The starting design is a 68-residue minibinder with three helices, set against shikimate kinase from Clostridia.

Target sequence: MKNVVLIGMPGCGKSTCGVLAAKALCKHFVDTDLVIQQNEKMPLQAILDKKGNDYFSAAEESAVCLLQADNAVVATGGSVVYSEKAMAHLKQNAVVIYLSISFQTMLERITNMGSRGILLPKGESVASMFEKRRVLYEKYADVTLRCDKNNIETTVCEIVNAVRERE

Starting binder: GDEEEKIDKEDEKEYAEYLPKRIEFYSYVNSREDEKLSKLMSEKELIKFLIKFELLRDFLVLVVRLRN

Structure prediction before any mutation:
């Protein structure tokens, strides 16, 4: 049975839609961010803060490359696409689904989370990150789904349909 | 400055409070214990919880990554 790999920007709903799609498809659910946290015994933000980006990238690549998922929905971190090795491993027996959202949608979802109006630092850096990752998500995707609508149920149904059409 | 780079410790505390419940939910999905899932919380409550947890995680990671 093929895996389903979900990729996309922060705020796109990979984990939420992923676990609900896994339940609907009777597949296992794997969250690679959780695997990284379990391996490192600290939250992702702490890994980045204390050990830096290079360490985090190596830990993410290692966690993904050691993953042996079968008949699973795999929710990935937003930066996994920077690793050619990780993506090659994930694609071996999977359909890769890009959950696409616009830059504005990403900003709205992330900044509204805290209800305190916390602003993201370095607005230009966010835009640059978005464009760099967008190119990579489009490169690796077998299927692209437009998720700018705020309806989780619709996105889950589209994931399920895309998977069943290919089984 | 310091204000621009601070992660709100309330957000980190909230993430730590939600993480065990999310792990429990994944466990029920993976073991196909549907009756335990329905007793854990209502469908609407679950969706709200999942959204909030994911957005909080994504926010915390993004803030630290942009600071570095």
């Amino acid at each position: 049975m093929k895996n389903v790999v979900l990729i996309g920007m922060p705020g796109c709903g990979k984990s939420t839609c992923g676990v609900l799609a896994a339940k609907a498809l009777c597949k296992h659910f794997v969250d690679t961010d959780l695997v990284i946290q379990q391996n490192e015994k600290m939250p992702l933000q702490a890994i980045l803060d204390k050990k830096g980006n290079d360490y985090f990238s190596a830990a993410e690549e290692s966690a993904v490359c050691l993953l042996q998922a079968d008949n699973a929905v795999v929710a990935t971190g937003g930066s996994v696409v920077y690793s050619e090795k990780a993506m090659a491993h994930l694609k071996q027996n999977a359909v890769v689904i890009y959950l696409s959202i616009s830059f504005q949608t990403m900003l709205e979802r992330i900044t509204n989370m805290g209800s305190r109006g916390i602003l993201l630092p370095k607005g230009e850096s966010v835009a640059s990150m978005f464009e760099k990752r967008r190119v990579l998500y489009e490169k690796y995707a077998d299927v692209t789904l437009r998720c700018d609508k705020n309806n989780i149920e619709t996105t889950v149904c589209e994931i399920v349909n895309a998977v069943r059409e290919r089984e | 400055g310091d204000e621009e780079e601070k992660i709100d410790k309330e957000d980190e505390k909230e993430y730590a409070e939600y993480l065990p419940k999310r792990i429990e939910f994944y466990s029920y999905v993976n073991s196909r214990e549907d009756e335990k899932l329905s007793k854990l919380m209502s469908e609407k409550e679950l969706i709200k919880f999942l959204i909030k947890f994911e957005l909080l995680r994504d926010f915390l990671v993004l803030v630290v990554r942009l600071r570095n």

The binder's third helix supplies most of the interface: its Glu54 and Asp58 hydrogen-bond to the target backbone between Gly11 and Thr16, and its Arg57 pairs with target Asp31 and Asp33. The first helix lies against target Val19, Phe29 and Leu34. All structures and effects on binding described here are computed predictions, not measurements.

Each variant is made from the template, the best design so far, and only an improvement replaces it. Mutated positions are always the binder's.

What follows from changing arginine 57 to asparagine, phenylalanine 59 to tyrosine and arginine 65 to glutamine?

Result: The variant is a far poorer predicted binder and cannot be placed reliably. Losing Arg57's salt bridges or adding a hydroxyl among target Ile110, Met113, Ile118 and Leu120 could contribute, but the effects are not separated.

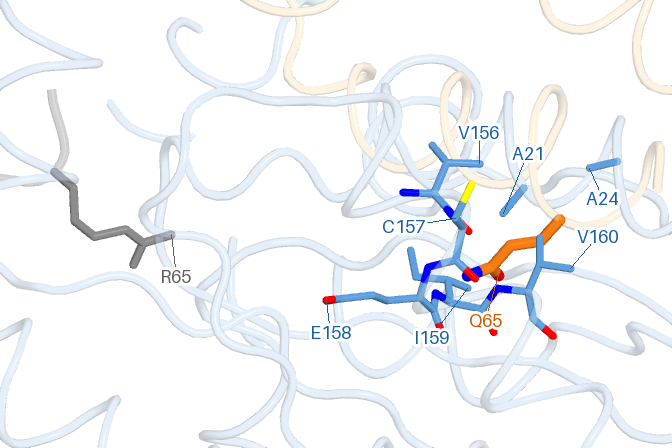
Arginine 65 (gray) to glutamine (orange), overlaid on the template's pose, with target residues including Ala21, Ala24 and Val156 in blue. The close-ups each come from a single predicted structure, whose polar contacts are dashed; the text goes by what most predictions agree on, which may be fewer bonds.

How does the design fare with arginine 22 to valine, leucine 60 to alanine, leucine 62 to phenylalanine and valine 64 to serine?

Result: The modelled interface deteriorates sharply, leaving no dependable pose. Binder Leu60 and Val64 lay against target Gln45, and binder Leu62 against target Leu120 and Met129. Shrinking some side chains while enlarging another may spoil that fit.

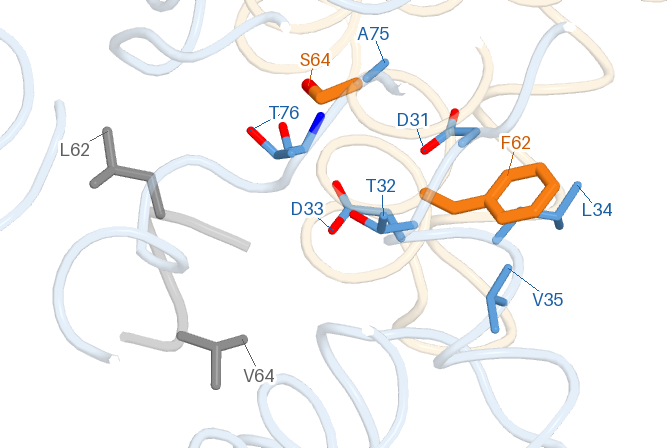
Leucine 62 to phenylalanine and valine 64 to serine, overlaid on the template's pose, with target Asp31, Asp33 and Leu34.

What does leucine 62 to lysine do alone?

Result: This is expected to be a much weaker binder. Its placement is uncertain, but a charge probably suits the greasy surface of target Leu120 and Met129 far less than leucine does.

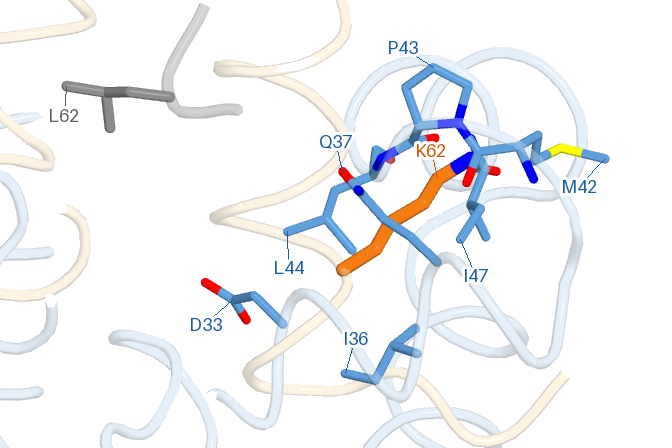
Leucine 62 to lysine, overlaid on the template's pose, with target Asp33, Gln37 and Leu44.

What about aspartate 11 to threonine, tyrosine 26 to valine, valine 61 to isoleucine and valine 64 to lysine?

Result: The modelled interface improves greatly, and this becomes the template. Binder Lys64 keeps valine's contacts with target Gln45, Leu48 and Asp49 and adds a salt bridge to Asp49, a plausible but unisolated gain. Binder Thr11 hydrogen-bonds to target Arg116 in place of a salt bridge, Ile61 still meets target Leu44 and Leu48, and the smaller Val26 retains only target Phe29.

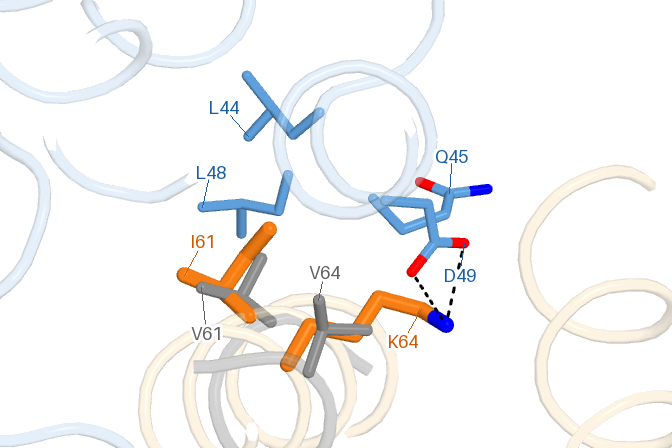
Valine 64 to lysine and valine 61 to isoleucine, with target Leu44, Gln45, Leu48 and Asp49.

What comes of arginine 32 to proline, aspartate 34 to arginine, isoleucine 61 to valine and arginine 65 to glutamine?

Result: A much poorer predicted binder emerges. Binder Pro32 loses arginine's hydrogen bond to the backbone of target Cys26 and may also distort its own loop. Contacts at positions 34 and 61 hardly change, while Gln65 hydrogen-bonds to target Ser79 and Arg133.

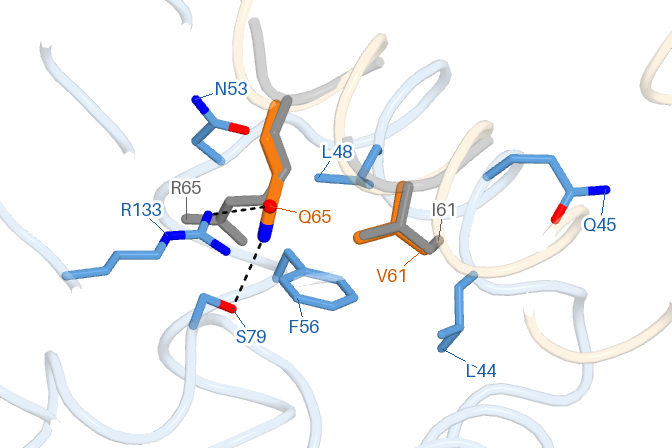
Arginine 65 to glutamine and isoleucine 61 to valine, with target Leu44, Leu48, Ser79 and Arg133.

How does arginine 22 to tyrosine compare?

Result: It is a better predicted binder and is carried forward. Arginine bonded to target Ser15 and paired with target Asp31; tyrosine hydrogen-bonds to that aspartate and rests against it and target Leu34. A ring with a polar tip seems to suit this mixed surface.

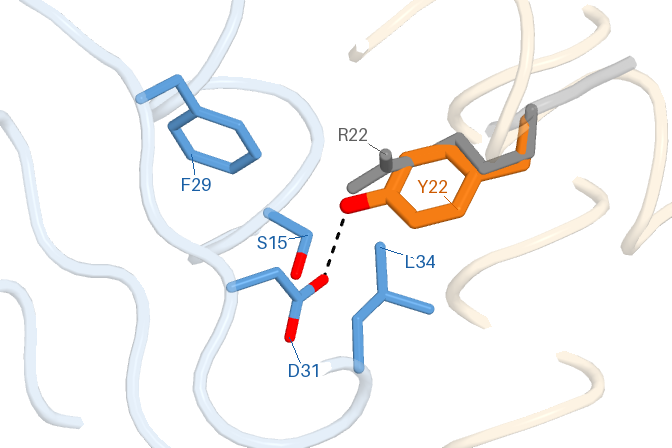
Arginine 22 to tyrosine, with target Ser15, Phe29, Asp31 and Leu34.

What happens with isoleucine 7 to valine, phenylalanine 25 to leucine, aspartate 58 to asparagine and isoleucine 61 to valine?

Result: Predicted binding is about the same. Binder Val7 lets go of target Arg116 and Leu119, and Asn58 loses the bond to target Gly11. New contacts elsewhere, with target Leu44 and Gln45, may compensate.

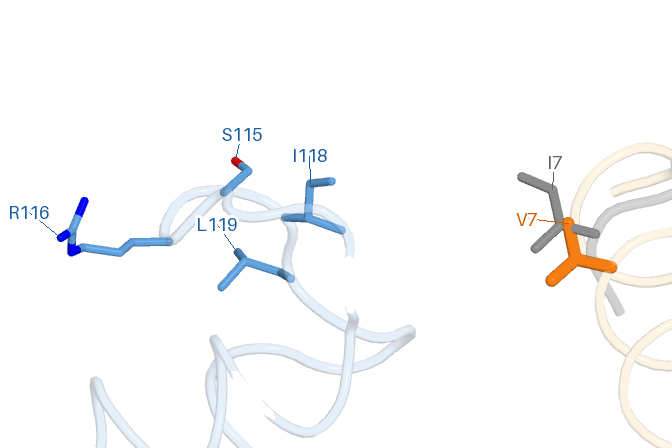
Isoleucine 7 to valine, with target Arg116 and Leu119.

And with valine 26 to isoleucine, isoleucine 51 to threonine and arginine 57 to asparagine?

Result: The modelled interface holds steady. Binder Asn57 trades the salt bridges for a hydrogen bond to target Asp33, so the charge appears dispensable here. Binder Ile26 stays on target Phe29, while Thr51 leaves target Ile152.

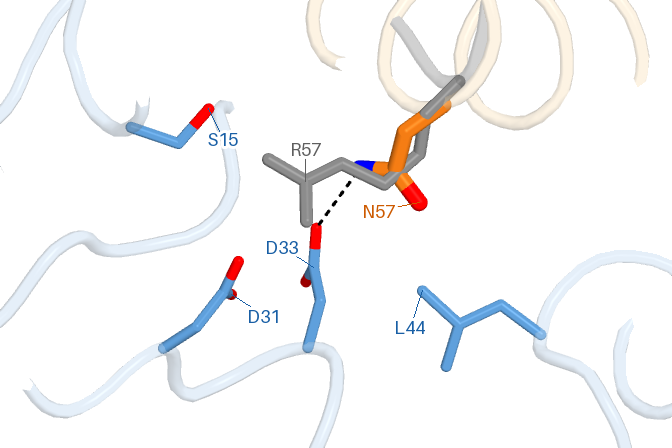
Arginine 57 to asparagine, with target Ser15, Asp31 and Asp33.

What is the effect of glutamate 4 to aspartate?

Result: Expected binding barely moves. The shorter side chain no longer reaches target Ile118, suggesting that this contact matters little.

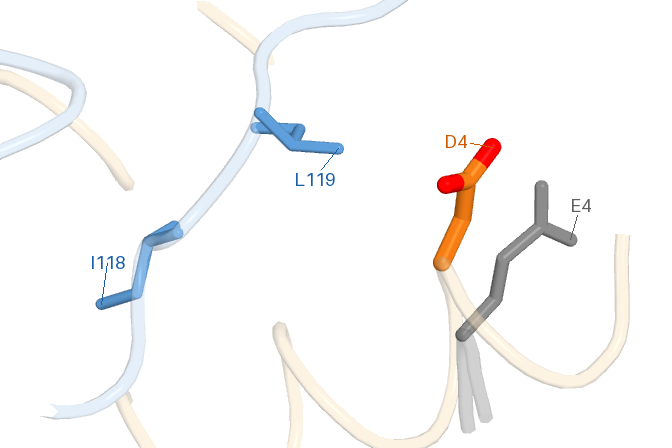
Glutamate 4 to aspartate, with target Ile118 and Leu119.

Where do valine 26 to methionine, valine 29 to tyrosine and phenylalanine 59 to glutamate lead?

Result: The variant is a comparable predicted binder. Binder Glu59 gives up target Leu119 and Leu120 but pairs with target Arg116, while the larger side chains at 26 and 29 touch more of the surface around target Phe29. Gains and losses may cancel.

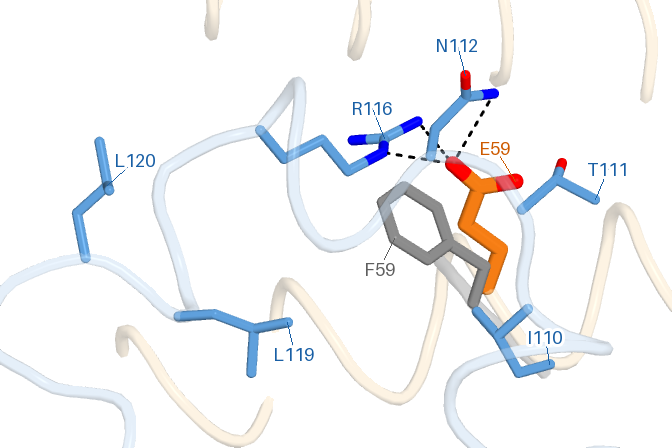
Phenylalanine 59 to glutamate, with target Ile110, Asn112 and Arg116.

What about leucine 50 to lysine, leucine 55 to glutamine, isoleucine 61 to leucine and arginine 65 to phenylalanine?

Result: The modelled interface deteriorates. Binder Lys50 loses leucine's hold on target Val19 and Leu20, and positions 61 and 65 both leave target Leu48. Reduced hydrophobic packing is a likely cause, though no single mutation can be blamed.

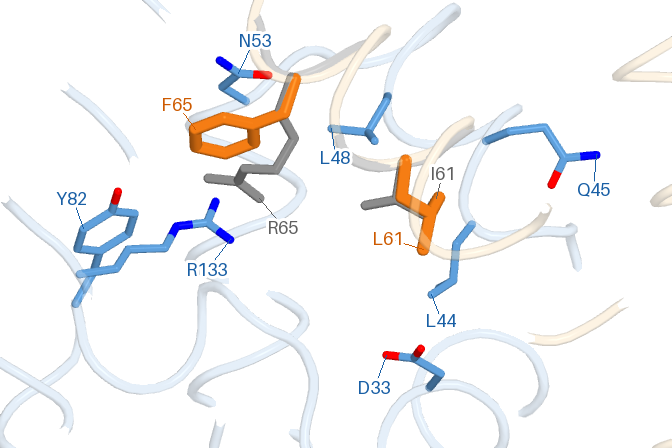
Arginine 65 to phenylalanine and isoleucine 61 to leucine, with target Leu44, Leu48, Asn53 and Tyr82.

How does isoleucine 61 to tyrosine fare alone?

Result: Predicted binding is essentially unchanged. The ring exchanges target Leu44 and Leu48 for Phe56 and hydrogen-bonds to target Ser79 and Arg133, apparently an even trade.

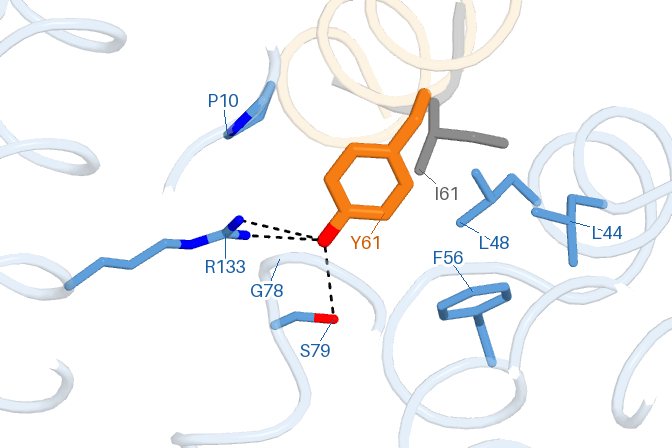
Isoleucine 61 to tyrosine, with target Leu44, Phe56, Ser79 and Arg133.

What if isoleucine 61 to tyrosine comes with glutamate 12 to tyrosine, leucine 19 to serine and isoleucine 47 to methionine?

Result: A far weaker binder is expected. The pose shifts, and none of the new side chains keeps a stable contact. Since binder Tyr61 is tolerated alone, suspicion falls on its companions or the combination, including the loss of Ile47's packing against target Ile152 and Glu153.

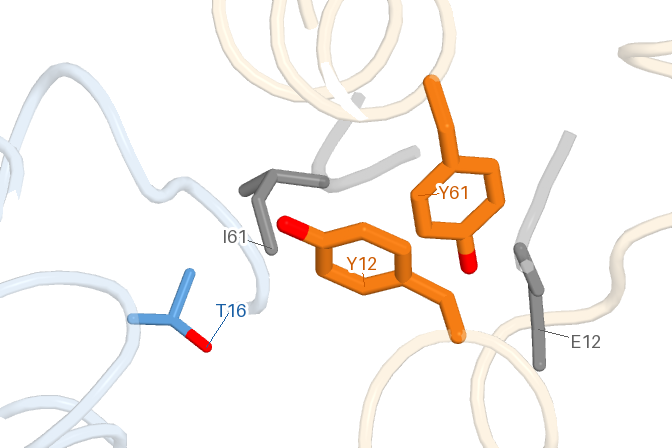
Isoleucine 61 to tyrosine and glutamate 12 to tyrosine, with the template overlaid on the variant's pose and target Thr16 drawn.

What follows from valine 26 to phenylalanine, arginine 32 to proline and leucine 66 to asparagine?

Result: The modelled interface deteriorates severely. Although binder Phe26 touches more of the target, Pro32 again loses target Cys26, and the polar Asn66 loses target Val126. Either loss could matter.

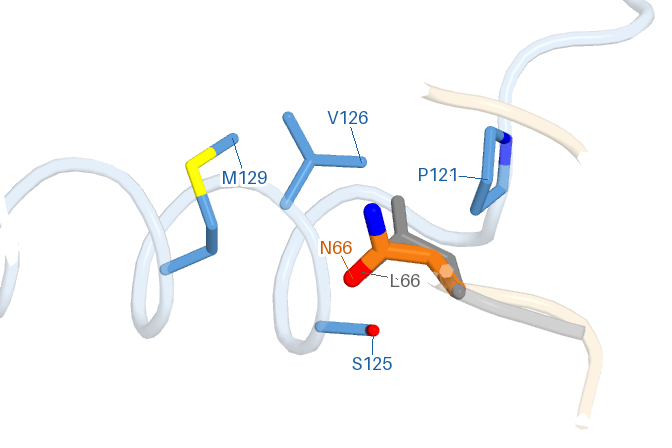
Leucine 66 to asparagine, with target Pro121 and Val126.

What does arginine 65 to glutamine do by itself?

Result: It gives a similar predicted binder. Glutamine removes a positive charge beside target Arg133 and hydrogen-bonds to it, but gives up target Phe56 and Ser57. This mutation alone therefore seems unlikely to explain the earlier declines.

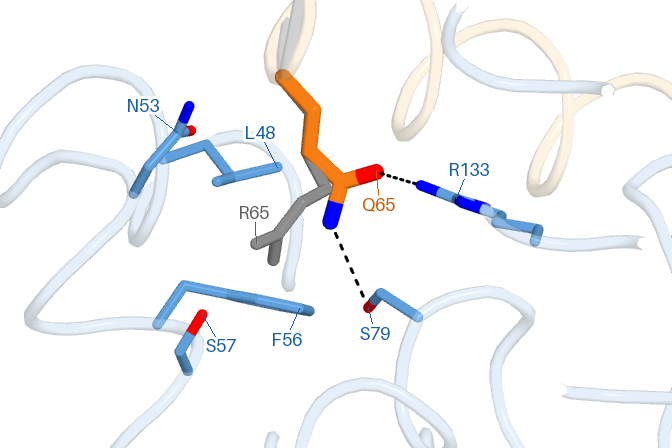
Arginine 65 to glutamine, with target Phe56, Ser57, Ser79 and Arg133.

And arginine 65 to histidine?

Result: Expected binding stays level. Histidine touches only target Asn53, suggesting that arginine's wider contacts bring little net benefit.

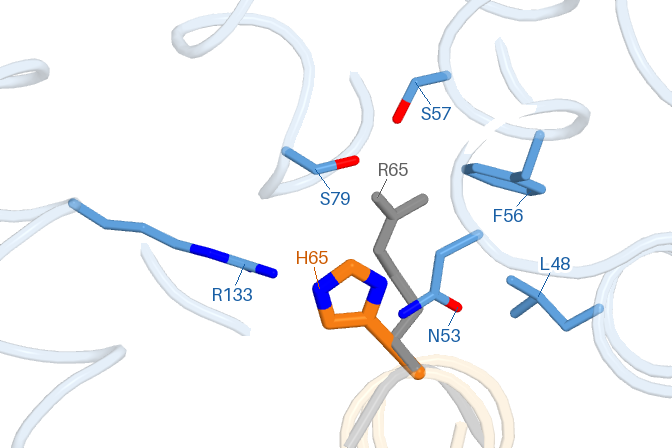
Arginine 65 to histidine, with target Leu48, Asn53 and Arg133.

What comes of isoleucine 7 to tryptophan, isoleucine 23 to phenylalanine and isoleucine 61 to arginine?

Result: This is a poorer predicted binder, despite new salt bridges from Arg61 to target Asp33 and Glu60. Position 61 loses target Leu48, Trp7 loses target Leu119, and Phe23 keeps target Leu34. The contacts do not clearly explain the decline.

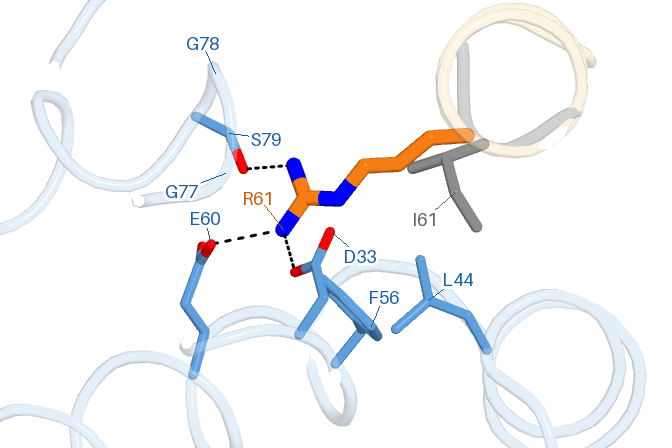
Isoleucine 61 to arginine, with target Asp33, Phe56 and Glu60.

How do arginine 32 to proline, arginine 57 to leucine and arginine 65 to glutamine fare together?

Result: The variant is expected to be a much weaker binder. Binder Pro32 loses target Cys26, and Leu57 cannot form salt bridges. Since glutamine at 65 and an uncharged asparagine at 57 are tolerated elsewhere, proline is the leading suspect, though leucine beside target Asp33 may also cost something.

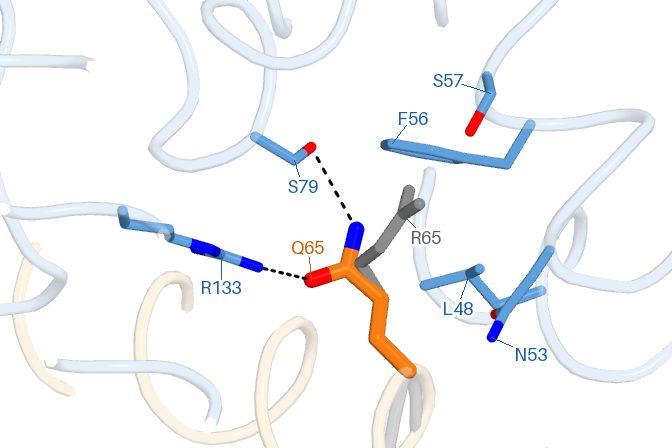
Arginine 65 to glutamine, with target Leu48, Asn53, Ser79 and Arg133.

What happens with aspartate 8 to isoleucine, phenylalanine 25 to valine and arginine 65 to glutamate?

Result: The modelled interface improves, and these mutations are kept. Binder Glu65 turns a like-charge encounter with target Arg133 into a salt bridge, which neither glutamine nor histidine provided. That is the likeliest reason, since binder Ile8 and Val25 make little or no contact, but glutamate is not tested alone.

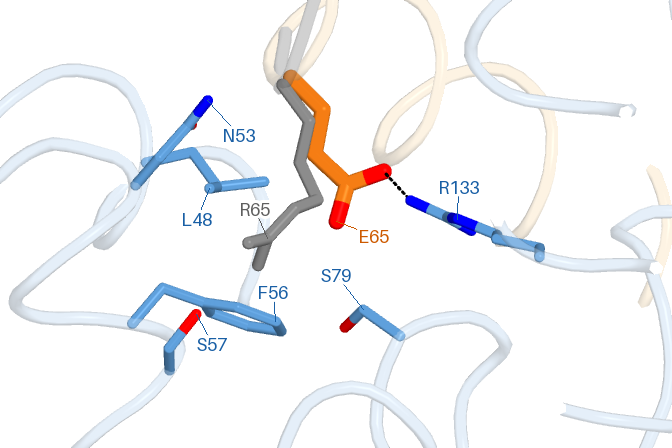
Arginine 65 to glutamate, with target Leu48, Asn53 and Arg133.

This last variant is the best overall, a far better predicted binder than the start, with a confidently modelled interface. It carries Ile8, Thr11, Tyr22, Val25, Val26, Ile61, Lys64 and Glu65.

Final binder: GDEEEKIIKETEKEYAEYLPKYIEVVSYVNSREDEKLSKLMSEKELIKFLIKFELLRDFLILVKELRN

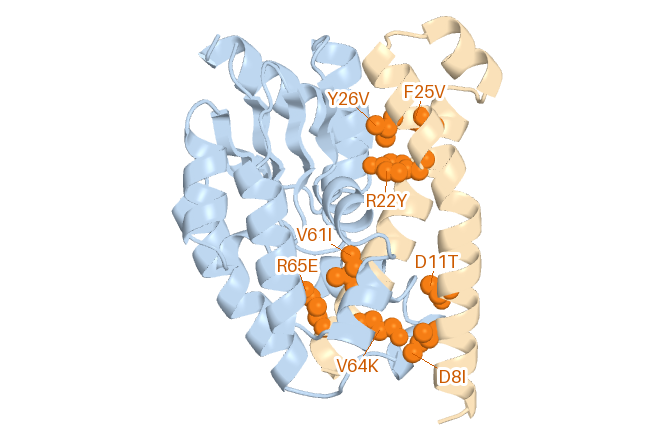
The final complex, with the target pale blue, the binder pale orange and side chains that differ from the start as orange spheres.

The predictions favor a binder that matches the target's charges while keeping its hydrophobic patches covered. Tyrosine at 22, against target Asp31 and Leu34, is the only gain shown in isolation. Lysine at 64 facing target Asp49 and glutamate at 65 facing target Arg133 each belong to a favored combination. Leucine suits position 62, against target Leu120, and grouped mutations suggest keeping binder Ile47, Leu50 and Leu66. Binder Glu54 bonds to the backbone of target Lys14 through Thr16 in both the starting and final designs, although it is never varied.

Positions 57, 59 and 61 contact the target yet accept some quite different side chains, apparently when new contacts replace old ones. The predictions argue most directly against lysine at 62. They also favor keeping arginine at 32, beside target Cys26: proline there is never tested alone, but every variant carrying it is a far poorer predicted binder.